Student: This site on MsrB, a bacterial peptide methionine sulfoxide reductase, mixes aromatic rings, charged side chains and exposed backbone. How does a nanobody satisfy oily and polar groups so close together? Numbering runs sequentially along each chain, without an antibody scheme.

The target is: MATSSGGSSEGAAPQCPLPLSDEELKKRLTAEQYQVTREGGTERPFANAYWNNKQPGLYVDVITGEPLFVSTDKFDSRTGWPSFTKPIKPEMVEERTDTGHGMVRTEVRAKGSGSHLGHVFDDGPAPTGQRYCINSAALRFIPWEDLEQAGYGQYRSLFTDTPSAH

The starting nanobody is: QVQLVESGGGMVQPGGSLRLSCAASGFTLSDYSMSWVRRAPGKGPEWVSVIRRNGGRTSYADSVEGRFTISRDNAKNTLYLQMNSLKPEDTALYYCARQWARGMTVTYDYWGQGTQVTVSS

Predicted starting complex, target first:
Amino acid sequence: MATSSGGSSEGAAPQCPLPLSDEELKKRLTAEQYQVTREGGTERPFANAYWNNKQPGLYVDVITGEPLFVSTDKFDSRTGWPSFTKPIKPEMVEERTDTGHGMVRTEVRAKGSGSHLGHVFDDGPAPTGQRYCINSAALRFIPWEDLEQAGYGQYRSLFTDTPSAH
Amino acid sequence: QVQLVESGGGMVQPGGSLRLSCAASGFTLSDYSMSWVRRAPGKGPEWVSVIRRNGGRTSYADSVEGRFTISRDNAKNTLYLQMNSLKPEDTALYYCARQWARGMTVTYDYWGQGTQVTVSS
């Protein structure tokens, strides 16, 4: 839980999530994490932490710990980045038109941290038709078996609502 | 063969309206995100609008939002751009273009020849 800060954050739910100064972030984050989250970089395909992670669990904001994606929404897009059909809740992310690099894409940012996460495309599987193509460096994975111990026990219900699993 | 053919351009007075069409052949329009891109005299390409695959979400450049509406008719395999409240700065050659996404990039793999829009009194 965040102690008082300069009044820049209010209502951060499960974590105390205010953005730190750029100097503090550079100390806490690896260079790749900083480049992705703060500078809008894209990590290499097929050479990032979670592109082939098939373990059940929760993907949280690497800076604030706010839950963003869950493994039951993850699919193999064959792109070399972790891909999800939707965020846990729409209000956890912000979508912006991105006209950079001579392309028009839809950027996805974490609403709580302001971090660049990746982009969303409309070539995903049913039912959403969406592919949230996310940089692993913006995320931290919490395996299902560690959720309560890590303080995320309230999110265990996301896994028991899966109709295809026994 | 993929083809995109724009039509509906012309000369119009400021404040007027035009509707551009883009007839697509050789592919199913609803399987792709489609964009309008324009090139004003002496300038490079400027993205105008996109309609997402499956007739979903639309996005517009700031310079045209509120005035232009992108749409498509999947039964006719045709993309449209309704242009209202036209201004002299909207004078350009207008192209429709097919988007294709790979990983985290998009490209325009097919373009039409363009249709000219001229806004002057």

Tutor: All structures and binding outcomes here are computed, not measured. In the binder's CDR2 loop, Arg52 and Arg57 form salt bridges with target Asp122 and Glu95, respectively. Its CDR3 loop lies against target Trp81 and Phe121, and framework Trp47 meets target Thr97 and Val104.

Student: Is binding better after p.Arg53Leu with p.Gly103Glu, or not?

Tutor: Not. It's predicted to be far worse. Binder Arg53 originally rests against target Asp122, and the Gly103 backbone hydrogen-bonds to target Arg131. The variant has no reliable placement. Losing positive charge and adding negative charge may suit this partly acidic site poorly.

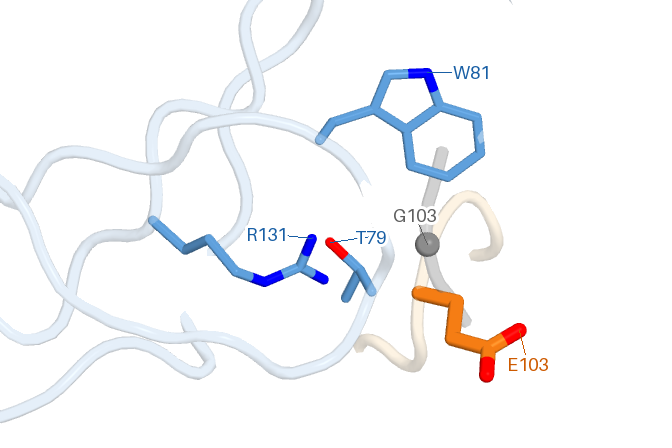
Binder p.Gly103Glu is shown near target Thr79, Trp81 and Arg131, with the old residue gray, the new orange and target residues blue. Only one of the repeated predictions is pictured each time, with dashes for its possible hydrogen bonds; the text goes by what most predictions agree on, which may be fewer bonds.

Student: In which direction does p.Gly103Asn alone push binding?

Tutor: Downward, in the prediction. The binder's position becomes uncertain, and with it the bond to target Arg131. Glycine's small size or backbone freedom may matter here.

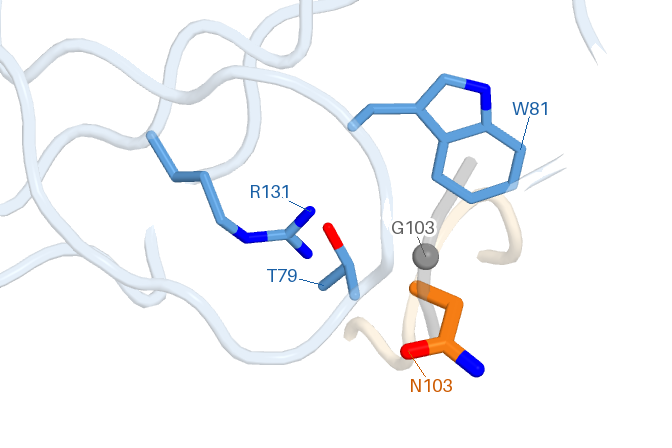
Binder p.Gly103Asn is shown with target Thr79, Trp81 and Arg131.

Student: Would p.Thr58Ile, p.Ala101Phe and p.Tyr108Phe together be expected to raise or lower binding?

Tutor: Lower it, most likely. Binder Phe101 keeps alanine's contact with target Phe121 and reaches Asp123, while binder Arg53 gains a hydrogen bond to the target Gly129 backbone. Position 108 loses a glancing touch on target Val104, and 58 has no steady contact either way. These contacts don't readily explain the decline.

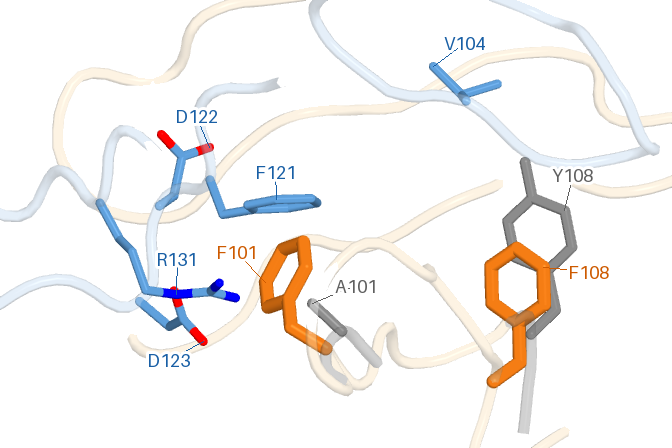
Binder p.Ala101Phe and p.Tyr108Phe are shown with target Val104, Phe121 and Asp123.

Student: Does p.Ala101His with p.Thr105Glu weaken or strengthen the association?

Tutor: Weakens it greatly, as modelled. The original residues touch target Phe121 and Met103, respectively, and no dependable arrangement emerges for their replacements. Those nonpolar partners may be poor company for histidine and charged glutamate.

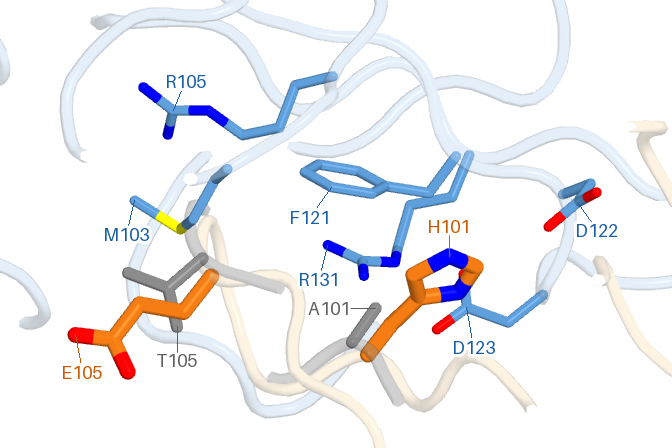
Binder p.Ala101His and p.Thr105Glu are shown with target Met103 and Phe121.

Student: Is binding better after p.Arg53Lys with p.Gly103Asn?

Tutor: No, predicted binding is worse. Binder Lys53 stays against target Asp122 and adds a hydrogen bond to its backbone, while Asn103 retains the backbone bond to target Arg131. The contacts leave the loss unexplained, though it agrees with the result for asparagine alone.

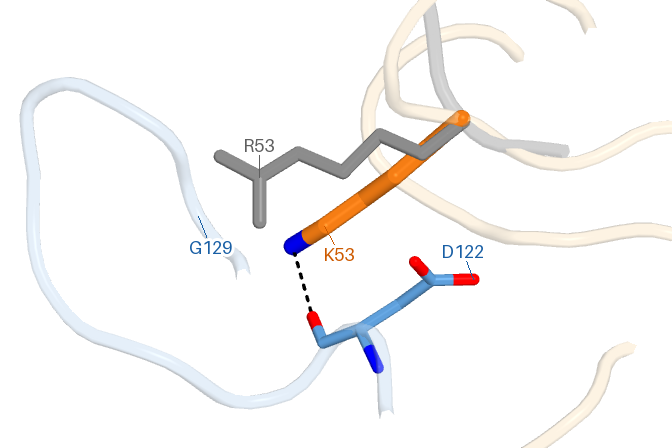
Binder p.Arg53Lys is shown near target Asp122 and Gly129, with the old binder laid onto the new pose.

Student: Which way do p.Arg53Tyr, p.Met104Arg and p.Val106Ile push binding?

Tutor: Steeply downward, by prediction. Binder Met104 normally lies against target Trp81 and Cys133, and binder Val106 against target Arg105 and Phe121. The variant cannot be placed with confidence. Burying arginine's charge in methionine's place could be costly, but this step doesn't separate the substitutions.

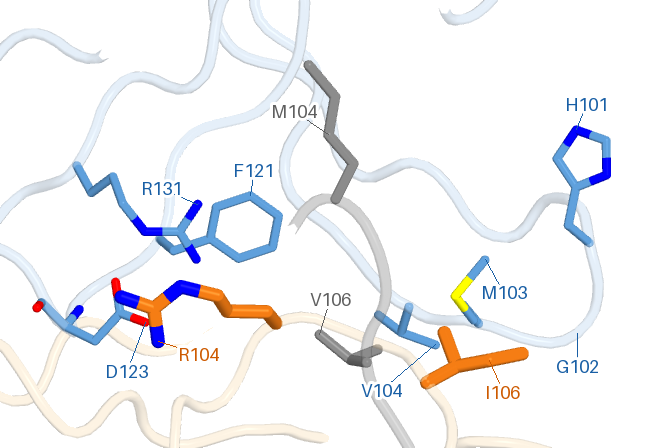
Binder p.Met104Arg and p.Val106Ile are shown near target Met103, Val104 and Phe121, with the variant laid onto the earlier design's pose.

Student: Should p.Ser33Tyr with p.Arg52His raise or lower binding?

Tutor: A large drop is expected. Binder Ser33, in CDR1, only grazes target Asp122, whereas binder Arg52 forms a salt bridge with it and hydrogen-bonds to target Thr106. The new contacts are uncertain. Shorter, mostly neutral histidine probably cannot replace arginine, and tyrosine may crowd the area.

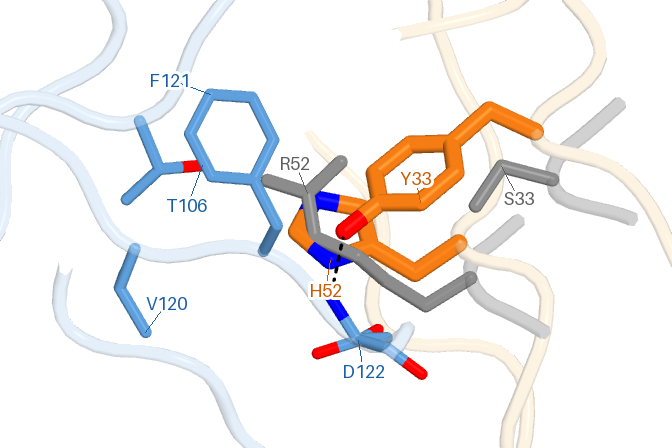
Binder p.Arg52His and p.Ser33Tyr are shown with target Thr106 and Asp122.

Student: Do p.Ser59Phe, p.Met104Trp and p.Tyr108Val weaken or strengthen the association?

Tutor: They weaken the predicted association severely. Binder Ser59 and Tyr108 only brush target Thr97 and Val104 beforehand, and the variant has no trustworthy pose. Rigid tryptophan may not fit where flexible methionine meets target Trp81, although the other substitutions could contribute.

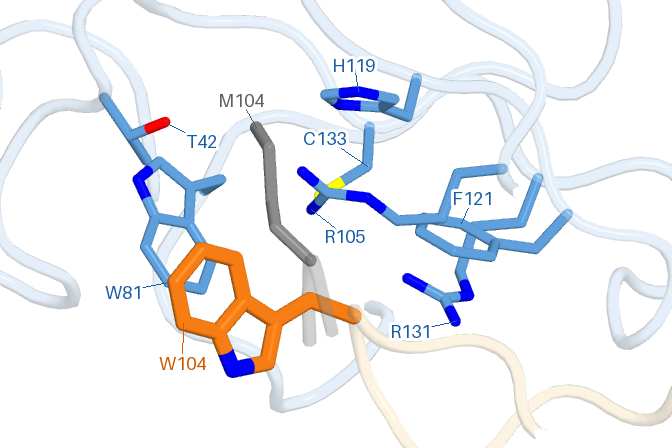
Binder p.Met104Trp is shown with target Trp81, His119, Phe121 and Cys133.

Student: Is binding better after p.Ala101Ile, or not?

Tutor: Better, yes, in the prediction, and this becomes the best design so far. Binder Ile101 keeps the contact with target Phe121 and extends to Asp123. Phenylalanine reaches both too, in a losing combination, so isoleucine's branched shape may fit better, or phenylalanine's accompanying substitutions may mask a benefit.

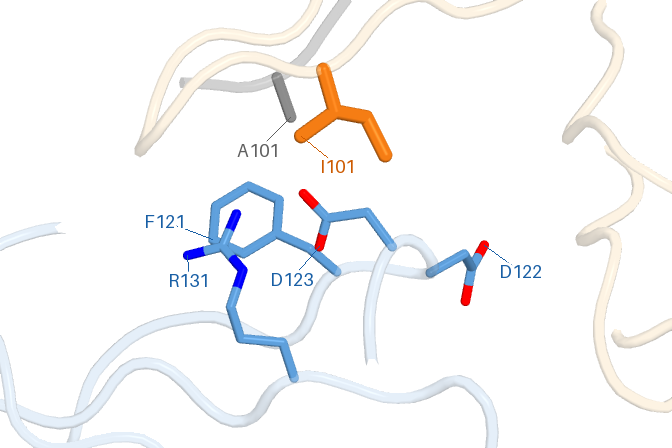
Binder p.Ala101Ile is shown with target Phe121, Asp122 and Asp123.

Student: With Ile101 in place, where do p.Arg53Ser and p.Tyr108Arg push binding?

Tutor: Far downward, as computed. In the best design so far, binder Arg53 touches target Asp122 and hydrogen-bonds to its backbone, while binder Tyr108 skims target Val104. The variant's placement is unresolved. Serine may lack the necessary reach, or arginine may be unwelcome beside valine.

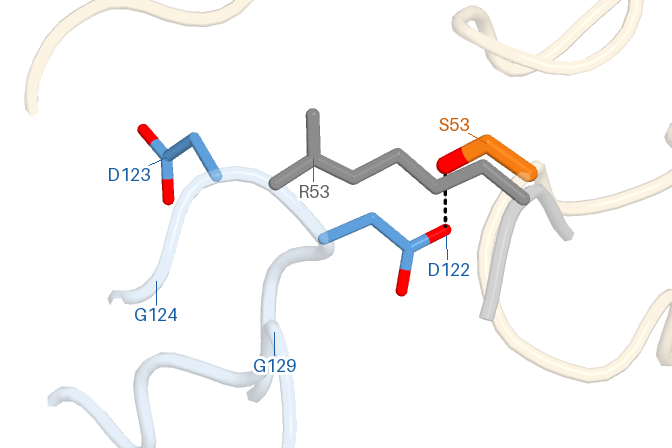
Binder p.Arg53Ser is shown with target Asp122, Asp123 and Gly129.

Student: Relative to the best design so far, would p.Gly103Tyr, p.Met104Val and p.Val106Tyr raise or lower binding?

Tutor: Lower it sharply, the prediction says. Beforehand, this CDR3 stretch contacts target Trp81, Arg105, His119, Phe121, Arg131 and Cys133; afterward, it has no convincing position. Bulky tyrosines could keep the loop from settling against the target.

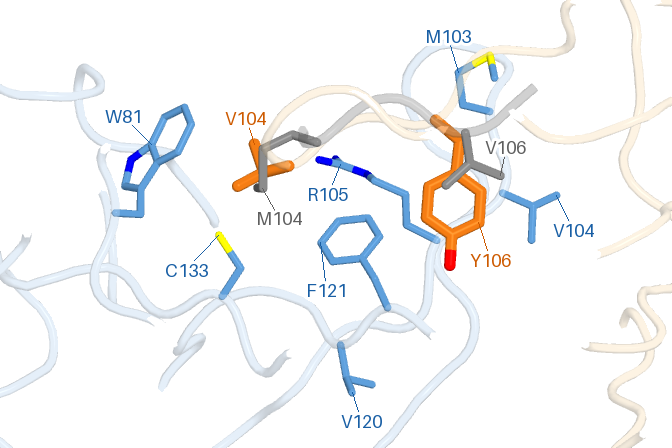
Binder p.Met104Val and p.Val106Tyr are shown with target Trp81, Arg105 and Phe121.

Student: Does p.Met104Val with p.Val106Thr weaken or strengthen the association?

Tutor: Strengthens it, as modelled, and both carry forward. Binder Val104 loses methionine's contacts with target His119 and Cys133 but keeps Trp81, Phe121 and its backbone bond to Arg105. Binder Thr106 still touches target Phe121, trading contact with Arg105 for a hydrogen bond to the target Val104 backbone. Threonine offers a hydroxyl at about valine's size, which may help, though neither substitution is tested alone.

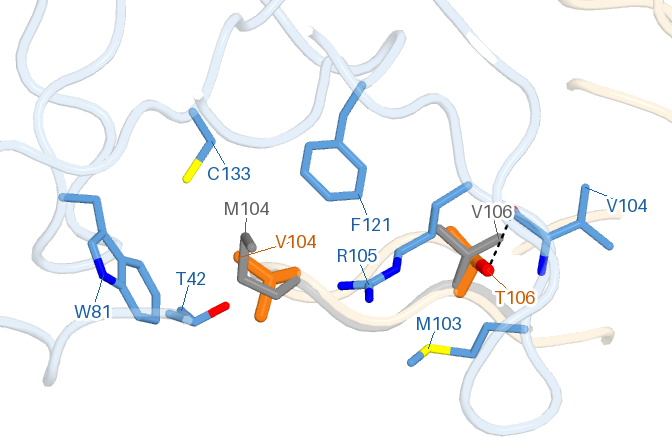
Binder p.Met104Val and p.Val106Thr are shown with target Trp81, Val104, Arg105 and Phe121.

Student: Is binding better after p.Tyr32His with p.Trp100Arg?

Tutor: Yes, it's predicted to be better, and both are kept. Neither position, in CDR1 and CDR3 respectively, steadily touches the target before or after, so direct contacts don't explain the gain.

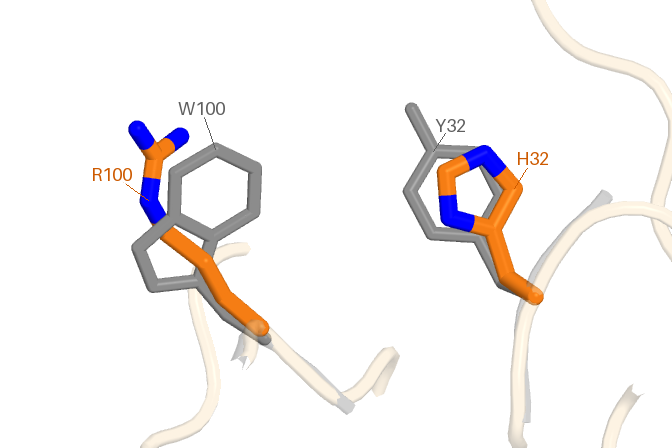
Binder p.Tyr32His and p.Trp100Arg are shown, with no target residue close enough to draw.

Student: In which direction do p.Asp31Arg, p.Asn54Tyr and p.Thr107Ser push binding?

Tutor: Nowhere much; predicted binding stays put, so none is kept. Binder Asn54 in CDR2 hydrogen-bonds to target Asp122 and the Gly129 backbone. Tyrosine loses those bonds but lies against both residues, perhaps compensating with its broad ring. Binder positions 31 and 107 make no lasting contact.

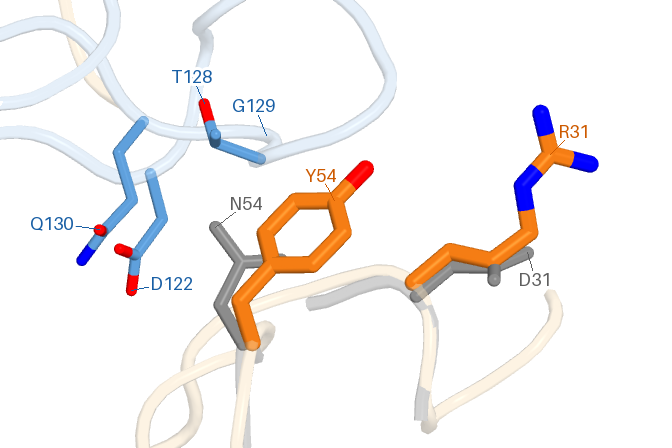
Binder p.Asn54Tyr and p.Asp31Arg are shown with target Asp122 and Gly129.

Student: Would p.Thr28Pro with p.Asn54Tyr be expected to raise or lower binding?

Tutor: Neither; it would likely stay about the same. Binder Tyr54 again keeps the packing without asparagine's hydrogen bonds, and binder Arg53 loses its bond to the target Asp122 backbone. Position 28 stays off the interface. The pair is set aside.

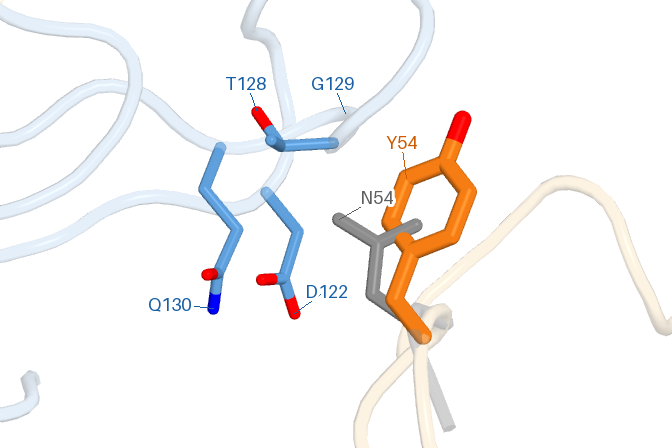
Binder p.Asn54Tyr is shown with target Asp122, Thr128, Gly129 and Gln130.

Student: Does p.Leu29Val weaken or strengthen the association?

Tutor: Neither appreciably, by prediction, so the best design so far stands. Neither side chain at this CDR1 position has a steady target partner.

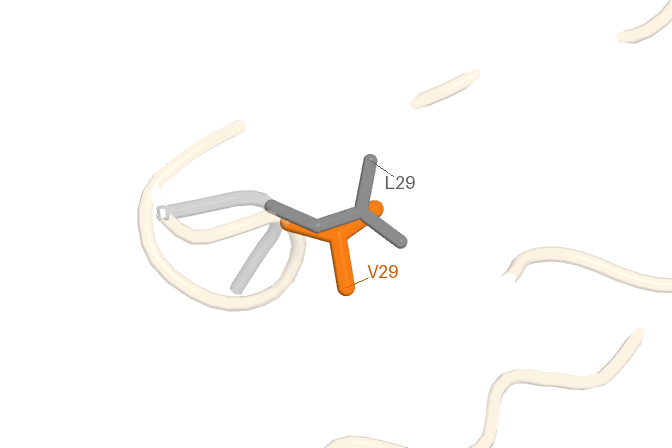
Binder p.Leu29Val is shown, with no target residue near enough to draw.

Student: Is binding better after combining p.Leu29Val, p.Asn54Tyr and p.Thr107Ser?

Tutor: Not better; essentially unchanged in the model, and not adopted. Binder Tyr54 touches target Thr128 as well as Asp122 and Gly129, but asparagine's hydrogen bonds go, as does binder Arg53's bond to the Asp122 backbone. Positions 29 and 107 remain without steady contacts.

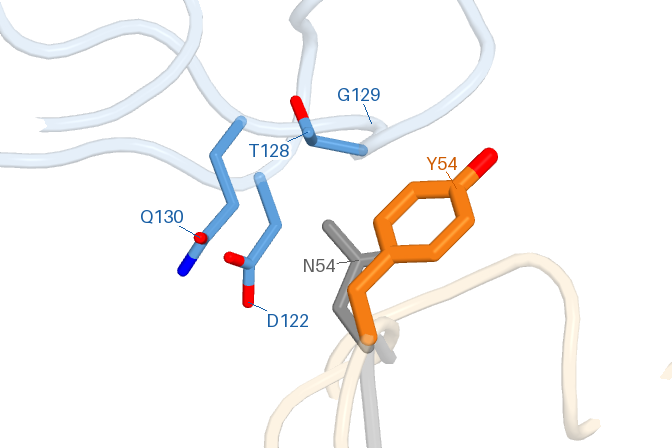
Binder p.Asn54Tyr is shown beside target Asp122, Thr128 and Gly129.

Student: Which way do p.Leu29Val, p.Asn54Tyr and p.Gly55Arg push binding?

Tutor: Upward, in the prediction, and all three are kept. Binder Tyr54 gives up asparagine's contacts with target Gly129, lies against Asp122 and Gln130, and bonds to Asp122 through its own backbone. Positions 29 and 55 have no steady contact before or after. Arg55 is the new ingredient and might reshape CDR2 or complement the target's acids, but it is never tested alone.

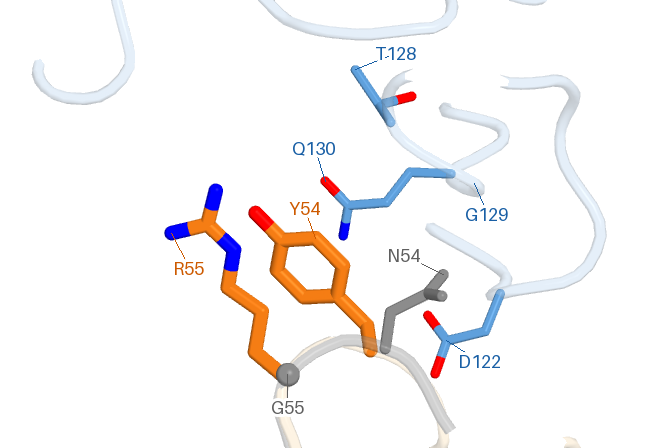
Binder p.Asn54Tyr and p.Gly55Arg are shown with target Asp122, Gly129 and Gln130.

Student: Which design is best overall?

Tutor: That one, with far better predicted binding than the start and a confidently modelled interface. It carries p.Leu29Val, p.Tyr32His, p.Asn54Tyr, p.Gly55Arg, p.Trp100Arg, p.Ala101Ile, p.Met104Val and p.Val106Thr.

Its sequence is: QVQLVESGGGMVQPGGSLRLSCAASGFTVSDHSMSWVRRAPGKGPEWVSVIRRYRGRTSYADSVEGRFTISRDNAKNTLYLQMNSLKPEDTALYYCARQRIRGVTTTYDYWGQGTQVTVSS

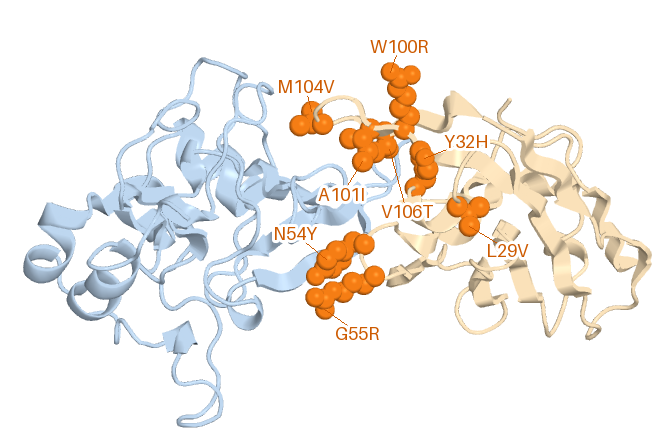
The final complex is shown with the target pale blue, the binder pale orange and side chains that differ from the start as orange spheres.

Student: What does this target want from a binder?

Tutor: The predictions favor compact CDR3 side chains around the target's aromatic patch: binder Ile101 against target Phe121, binder Val104 against target Trp81 and Phe121, and binder Thr105 against target Met103. Hydrogen bonds accompany that packing, from the backbones of binder Gly103 and Val104 to target Arg131 and Arg105, and from binder Thr106 to the target Val104 backbone.

In CDR2, they favor keeping long, positive side chains at 52 and 53, by target Asp122. Position 54 accepts asparagine or tyrosine. Binder Arg57 pairs with target Glu95 and framework Trp47 supplies packing, though neither is varied.

They disfavor replacing binder Gly103. Combinations that remove Arg52 or Arg53, or put arginine or tryptophan at 104, glutamate at 105 or tyrosine at 106, also look best avoided, although the blame within each remains uncertain.